The target is a thioredoxin-like fold domain-containing protein from Archaea.

Target sequence: MHNAKISSHRLPHVPHRLELFISNCPLCRKTRAMIELGKCAGCSFTIHDLSKNFYAVEELVKKYQIRSVPTLIIDGKIKIEGVPTFTFICDENLYRILEEKYAFNP

Starting binder sequence: NNESDEERFEREVGEHAKDLIEKLVNSDLTDEEKMQAIAEFLKREGIAESKIAVRILVIMKIVRKKKAAKAAAQ

Computed backbone of the complex, before any changes:
């Protein structure tokens, strides 16, 4: 993919890791849909369903100190509880603002 | 800080549900039946809907640990 590597006027985008903790609830479905529509193609999006993947998610719930659902973790360092009150459109300004506002230390 | 925030959270959740946990440890209920009983308990206790799933996970973890410890002591 020659053109993508050679175009020096395009800033490289860091792929973001999006992890959404959910259960079977309407607010969780709303949040999941919002993120699916707004995420960029290069970002990973992982669903951690507490109602289905019980044992698999225990260590992550402990690591990220998850207390409620829905909760979105970005890059292991940004934690957003509840349905986002902002428009989720993937760009680097969004992630910069989110890091300033919602940073946490796991 | 002898106790992490997560350890405190788990201890507080466990103390709140102490009597139910003891019943579940000694029961033959399936995991699904246990989760349903825990959800009903938390709702009756007034725990916000958004917090129920995480607390079910924590309580089920405590029940599993206690059942395993009981079995190992035999």

All structures here are computer models, and every effect on binding is predicted from them rather than measured.

The first trial changes the binder's glutamate 6 to arginine, lysine 51 to glutamate and valine 54 to glutamine, and is computed to be highly unfavorable. In the starting design, binder Glu6 forms a salt bridge with target Arg67, while binder Val54 nestles among target Leu50, Ile66, Arg67 and Ser68. The variant cannot be placed reliably, so its contacts are unknown, but a polar glutamine may suit that partly hydrophobic site poorly. The starting sequence remains the working design.

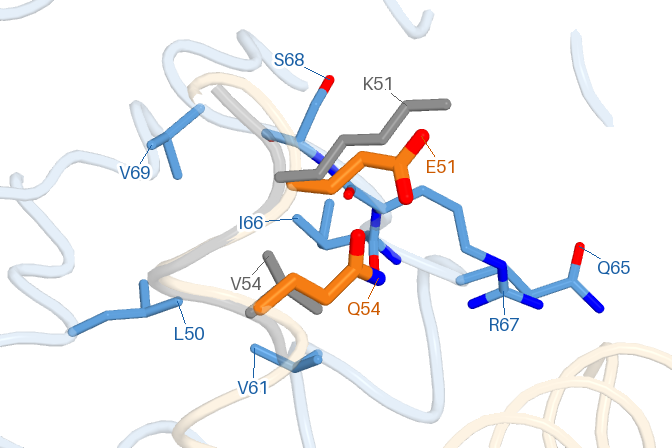
Valine 54 to glutamine and lysine 51 to glutamate, overlaid on the earlier pose, with old side chains gray, new ones orange and target residues, including Leu50, Ile66 and Arg67, blue. Dashes in these pictures mark polar contacts in a single prediction; only those that persist from model to model count as bonds in the text.

Trial 2 makes three mutations: glutamate 6 to lysine, leucine 57 to alanine and lysine 61 to arginine. They are predicted to destabilize the complex severely, and no dependable binding mode emerges. Alanine probably cannot fill the space that binder Leu57 occupies against target Leu50 and Glu58.

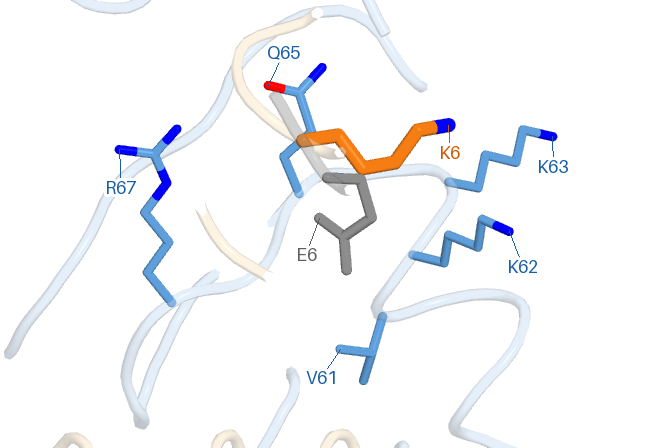
Glutamate 6 to lysine, beside target Lys62, Lys63 and Arg67.

Changing aspartate 5 to phenylalanine, glutamate 6 to methionine and alanine 53 to arginine in trial 3 gives a far poorer predicted binder. The binder's small Ala53 rests on target Leu50, and its Asp5 only grazes the target. With the variant's position uncertain, the contacts cannot show which change matters.

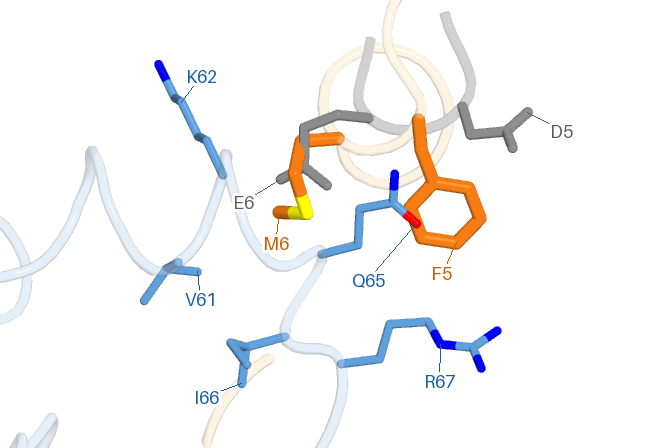
Glutamate 6 to methionine and aspartate 5 to phenylalanine, near target Lys62, Gln65 and Arg67.

Trial 4 pairs glutamate 6 to lysine with aspartate 31 to glutamate and is predicted to be very harmful. No convincing complex results. The change at binder position 31, near target Tyr55, conserves charge, whereas Lys6 brings a positive charge toward target Lys62 and Arg67. Repulsion is plausible, although neither mutation is tested alone.

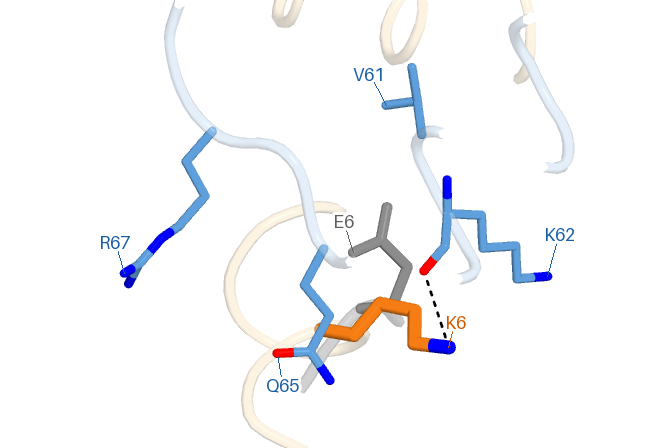
Glutamate 6 to lysine, with target Val61, Lys62, Gln65 and Arg67.

In trial 5, aspartate 5 to alanine, phenylalanine 9 to serine and arginine 64 to glutamate are computed to be strongly unfavorable. Binder Phe9 originally lies against target Arg67, and binder Arg64 touches target Tyr55 and pairs with Glu58. Losing the ring and setting two acids face to face could explain why the variant finds no clear placement.

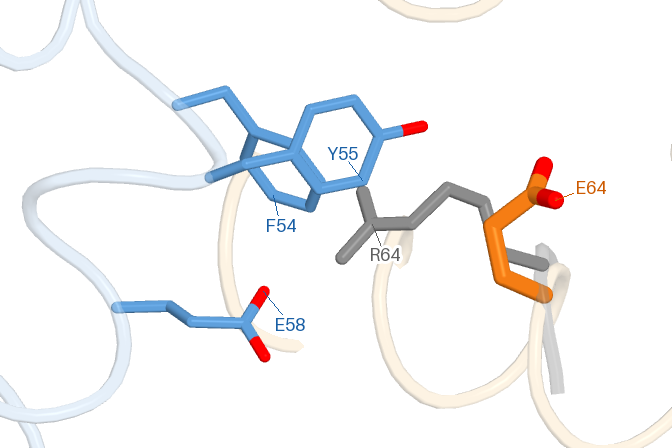
Arginine 64 to glutamate, near target Phe54, Tyr55 and Glu58.

Trial 6 introduces glutamate 6 to methionine, phenylalanine 9 to aspartate and valine 54 to phenylalanine. The result is a much poorer predicted binder with no trustworthy geometry. Phenylalanine is hydrophobic like valine, but may be too large for the site between target Leu50 and Ile66.

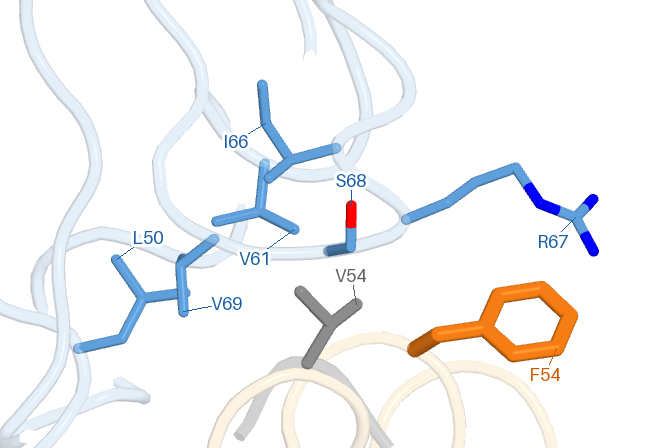
Valine 54 to phenylalanine, among target Leu50, Ile66, Arg67 and Ser68.

Serine 50 to leucine and isoleucine 56 to tryptophan, in trial 7, are predicted to destabilize the complex greatly. Binder Ser50 shares a backbone hydrogen bond with target Val69, and binder Ile56 leans on target Phe54. A backbone bond needs no particular side chain, but added bulk might push its partners apart. The model is too uncertain to confirm this.

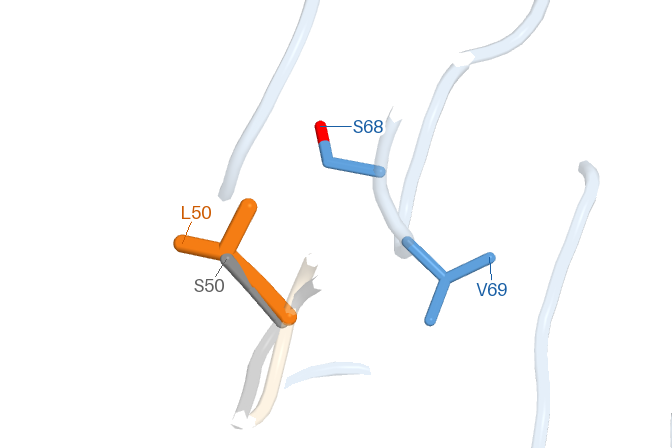
Serine 50 to leucine, overlaid on the earlier pose beside target Ser68 and Val69.

Trial 8 changes methionine 35 to tryptophan, valine 54 to tyrosine and leucine 57 to phenylalanine, and is computed to be very unfavorable. The original side chains already cover target Phe54, Leu50 and Ile66 between them. Three aromatic replacements may overcrowd that surface, which would fit the lack of a settled pose.

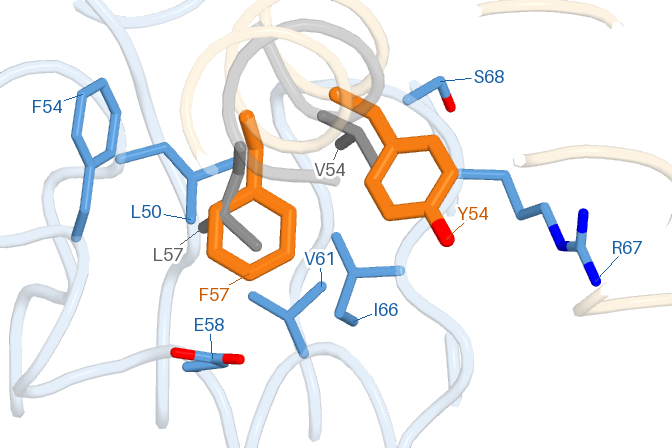
Valine 54 to tyrosine and leucine 57 to phenylalanine, with target Leu50, Phe54, Glu58 and Ile66.

For trial 9, the mutations are lysine 51 to methionine, leucine 57 to alanine and arginine 64 to leucine. Together they are predicted to be highly harmful, leaving the interface unresolved. Target Glu58 may lose both its packing against binder Leu57 and its charged partner, binder Arg64.

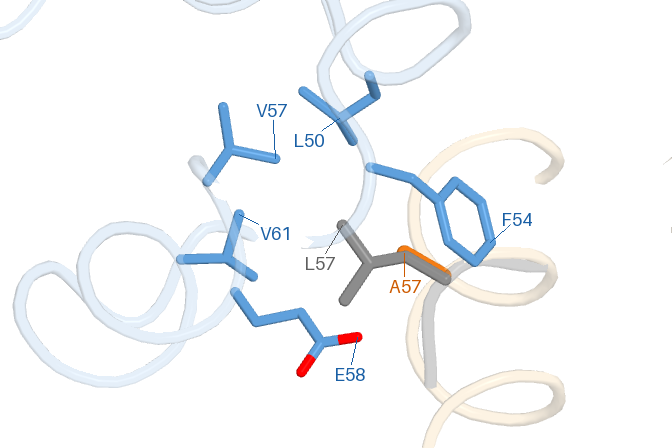
Leucine 57 to alanine, overlaid on the earlier pose near target Leu50, Phe54 and Glu58.

Trial 10 combines glutamate 6 to tryptophan with methionine 35 to glutamine and is predicted to stabilize the complex. Binder position 6 gives up its salt bridge to target Arg67, but the broad indole ring keeps contact with target Lys62 and reaches Val61, Gln65 and Ile66. Binder Gln35 merely brushes target Phe54, where methionine was packed. The gain therefore probably comes from tryptophan burying more surface, though the two effects are not separated. Both mutations enter the working design.

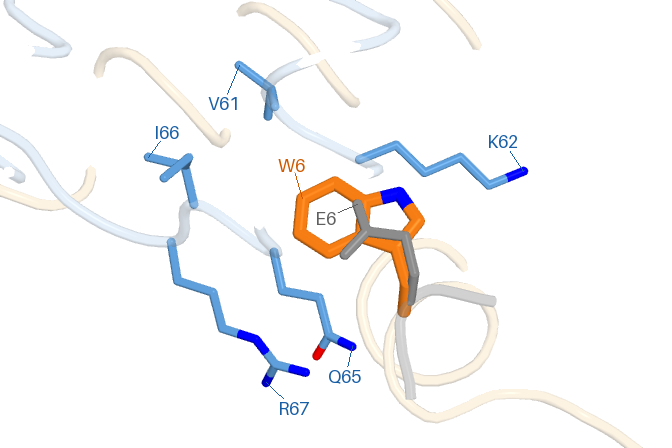
Glutamate 6 to tryptophan, with target Val61, Lys62, Gln65 and Ile66.

In trial 11, lysine 23 to glutamate, glutamine 35 to lysine and alanine 53 to proline yield a better predicted binder. Binder position 23 has no lasting target contact before or after. Binder Lys35 restores packing against target Phe54, plausibly through its long hydrocarbon stem. Binder Pro53 meets target Ser23 and Val69 instead of Leu50, while neighboring Val54 loses target Ser68. Proline is often tolerated near the start of a helix, as here, and its rigid ring may fit snugly. All three mutations are carried into the working design.

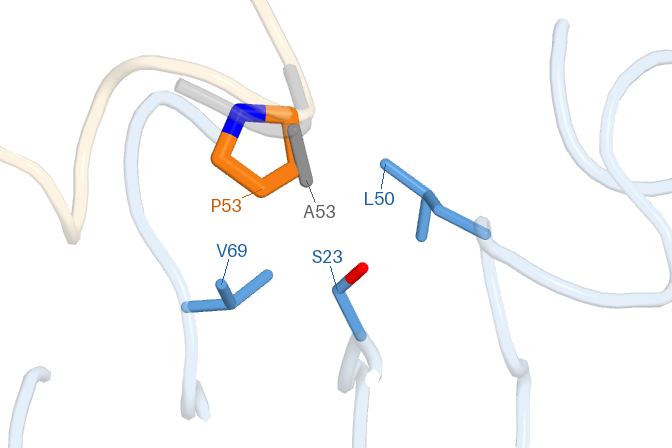
Alanine 53 to proline, near target Ser23, Leu50 and Val69.

Trial 12 changes aspartate 5 to leucine, leucine 57 to arginine and arginine 64 to methionine, and is predicted to be severely harmful. No reliable arrangement is found. In the working design, Leu57 lies against target Leu50, Phe54 and Glu58, a largely hydrophobic setting where a charge may be costly. Binder Met64 also cannot form a salt bridge.

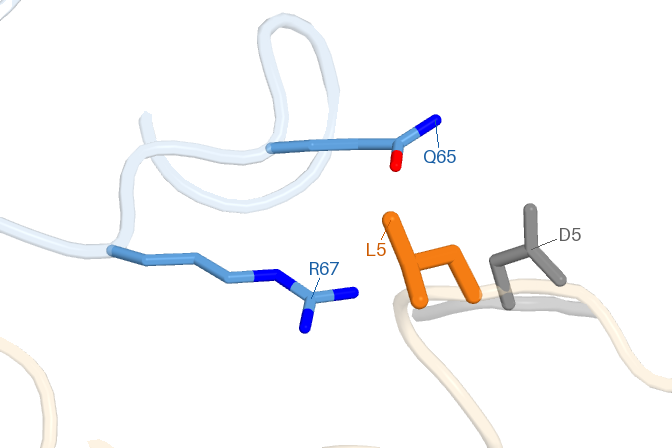
Aspartate 5 to leucine, overlaid on the earlier pose beside target Gln65 and Arg67.

Proline 53 to tyrosine and arginine 64 to threonine, in trial 13, are computed to be strongly unfavorable. Binder Tyr53 keeps proline's contacts and adds target Cys25, but the short Thr64 no longer holds target Tyr55 or Glu58. The working design's hydrogen bond from Asp31 to target Tyr55 disappears, and binder Lys35 and Ile56 leave target Phe54. These losses seem to outweigh the added contact.

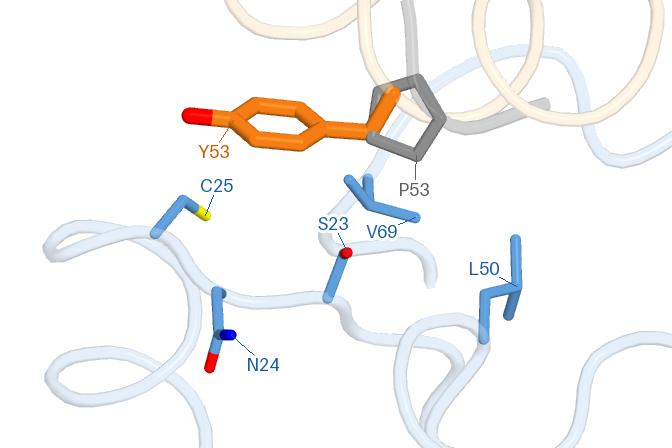
Proline 53 to tyrosine, with target Ser23, Cys25 and Val69.

Trial 14 tests tryptophan 6 to glutamate, phenylalanine 9 to leucine and leucine 57 to phenylalanine, giving a far poorer predicted binder. Binder Phe57 adds target Val57 and Val61, and some contacts form elsewhere. However, binder Glu6 retains only target Lys62, and binder Leu9 loses target Arg67. The contacts of binder Asp31, Lys35 and Ile56 also vanish. Richer packing at the center apparently cannot make up for weaker edges.

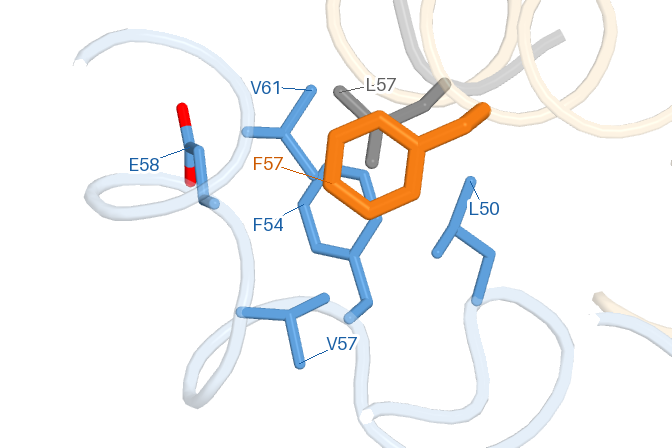
Leucine 57 to phenylalanine, among target Leu50, Phe54, Val57, Glu58 and Val61.

With aspartate 5 to lysine, lysine 35 to glutamate and proline 53 to arginine, trial 15 is predicted to destabilize the complex greatly. Binder Lys5 stays peripheral, and Arg53 trades target Val69 for Leu50. Binder Glu35 and Ile56 lose target Phe54, binder Asp31 loses its hydrogen bond, and binder Leu57 parts from target Glu58. A new salt bridge from binder Lys61 to target Glu58 appears insufficient to compensate.

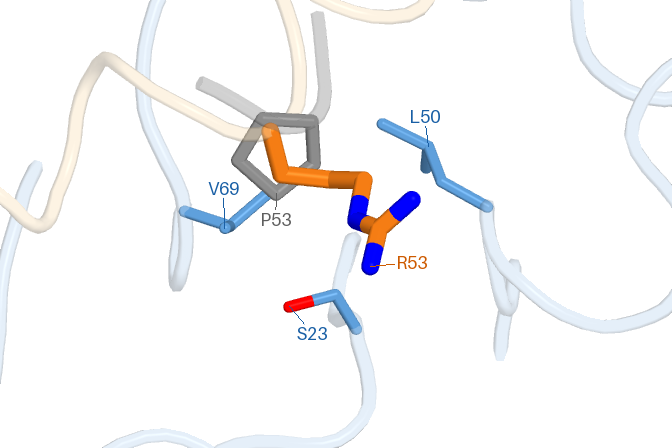
Proline 53 to arginine, near target Ser23, Leu50 and Val69.

Trial 16 makes the mutations phenylalanine 9 to tyrosine, serine 50 to glycine and proline 53 to arginine, and is computed to be unfavorable. All three positions keep their contacts, binder Arg53 adds a hydrogen bond to the backbone of target Asn24, and binder Val54 regains target Ser68. Only the packing of binder Ile56 on target Phe54 is lost, so contacts explain little. Introducing glycine and removing proline may make the helix too flexible.

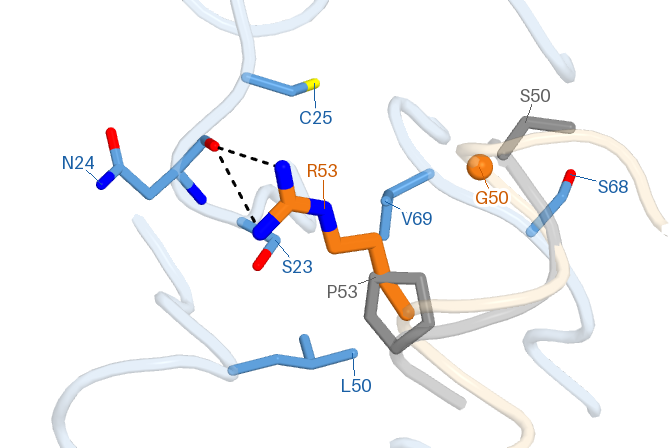
Proline 53 to arginine and serine 50 to glycine, with target Ser23, Asn24 and Val69.

In trial 17, phenylalanine 9 to glutamate, leucine 57 to tyrosine and arginine 64 to asparagine are predicted to be very harmful. Binder Glu9 and Lys61 gain salt bridges to target Arg67 and Glu58, respectively. Yet binder Tyr57 loses target Leu50, binder Trp6 loses target Ile66, and binder Asn64, Asp31 and Lys35 give up their interactions. New charge pairs seem a poor exchange for this much packing.

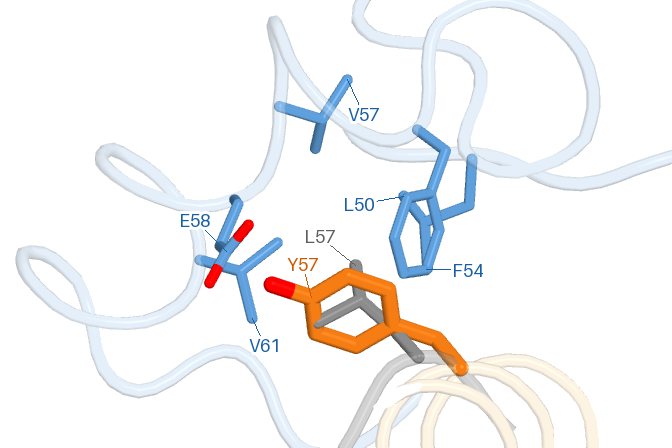
Leucine 57 to tyrosine, beside target Leu50, Phe54 and Glu58.

The best design overall is the working design from trial 11, a far better predicted binder than the start, with a confidently modeled interface. Its net mutations are glutamate 6 to tryptophan, lysine 23 to glutamate, methionine 35 to lysine and alanine 53 to proline.

Final binder sequence: NNESDWERFEREVGEHAKDLIEELVNSDLTDEEKKQAIAEFLKREGIAESKIPVRILVIMKIVRKKKAAKAAAQ

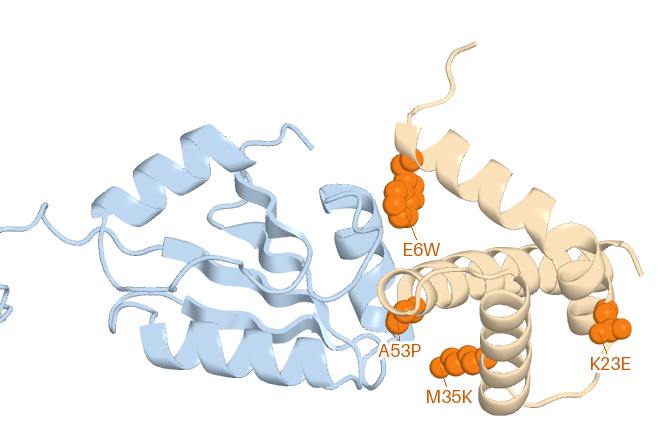
The whole final complex, with the target pale blue, the binder pale orange and side chains that differ from the start as orange spheres.

For this target, the predictions favor aromatic side chains on the binder's first helix: Trp6 across target Val61, Lys62, Gln65 and Ile66, and Phe9 against target Arg67. On the third helix they favor compact residues, with Ser50 bonding through its backbone to target Val69, Pro53 against target Ser23 and Val69, and Val54 against target Ile66 and Arg67. Target Phe54 is best covered by the binder's aliphatic Ile56, Leu57 and Met60, together with Lys35. Nearby, binder Asp31 hydrogen-bonds to target Tyr55, and the binder's long, positive Arg64 reaches both target Tyr55 and Glu58.

The predictions argue against positive charge at binder position 6, polar or bulky residues at 54, replacing Leu57 or Arg64, and gaining contacts at the expense of those around target Phe54 and Tyr55. Because every trial combines mutations, these preferences for individual positions remain inferences.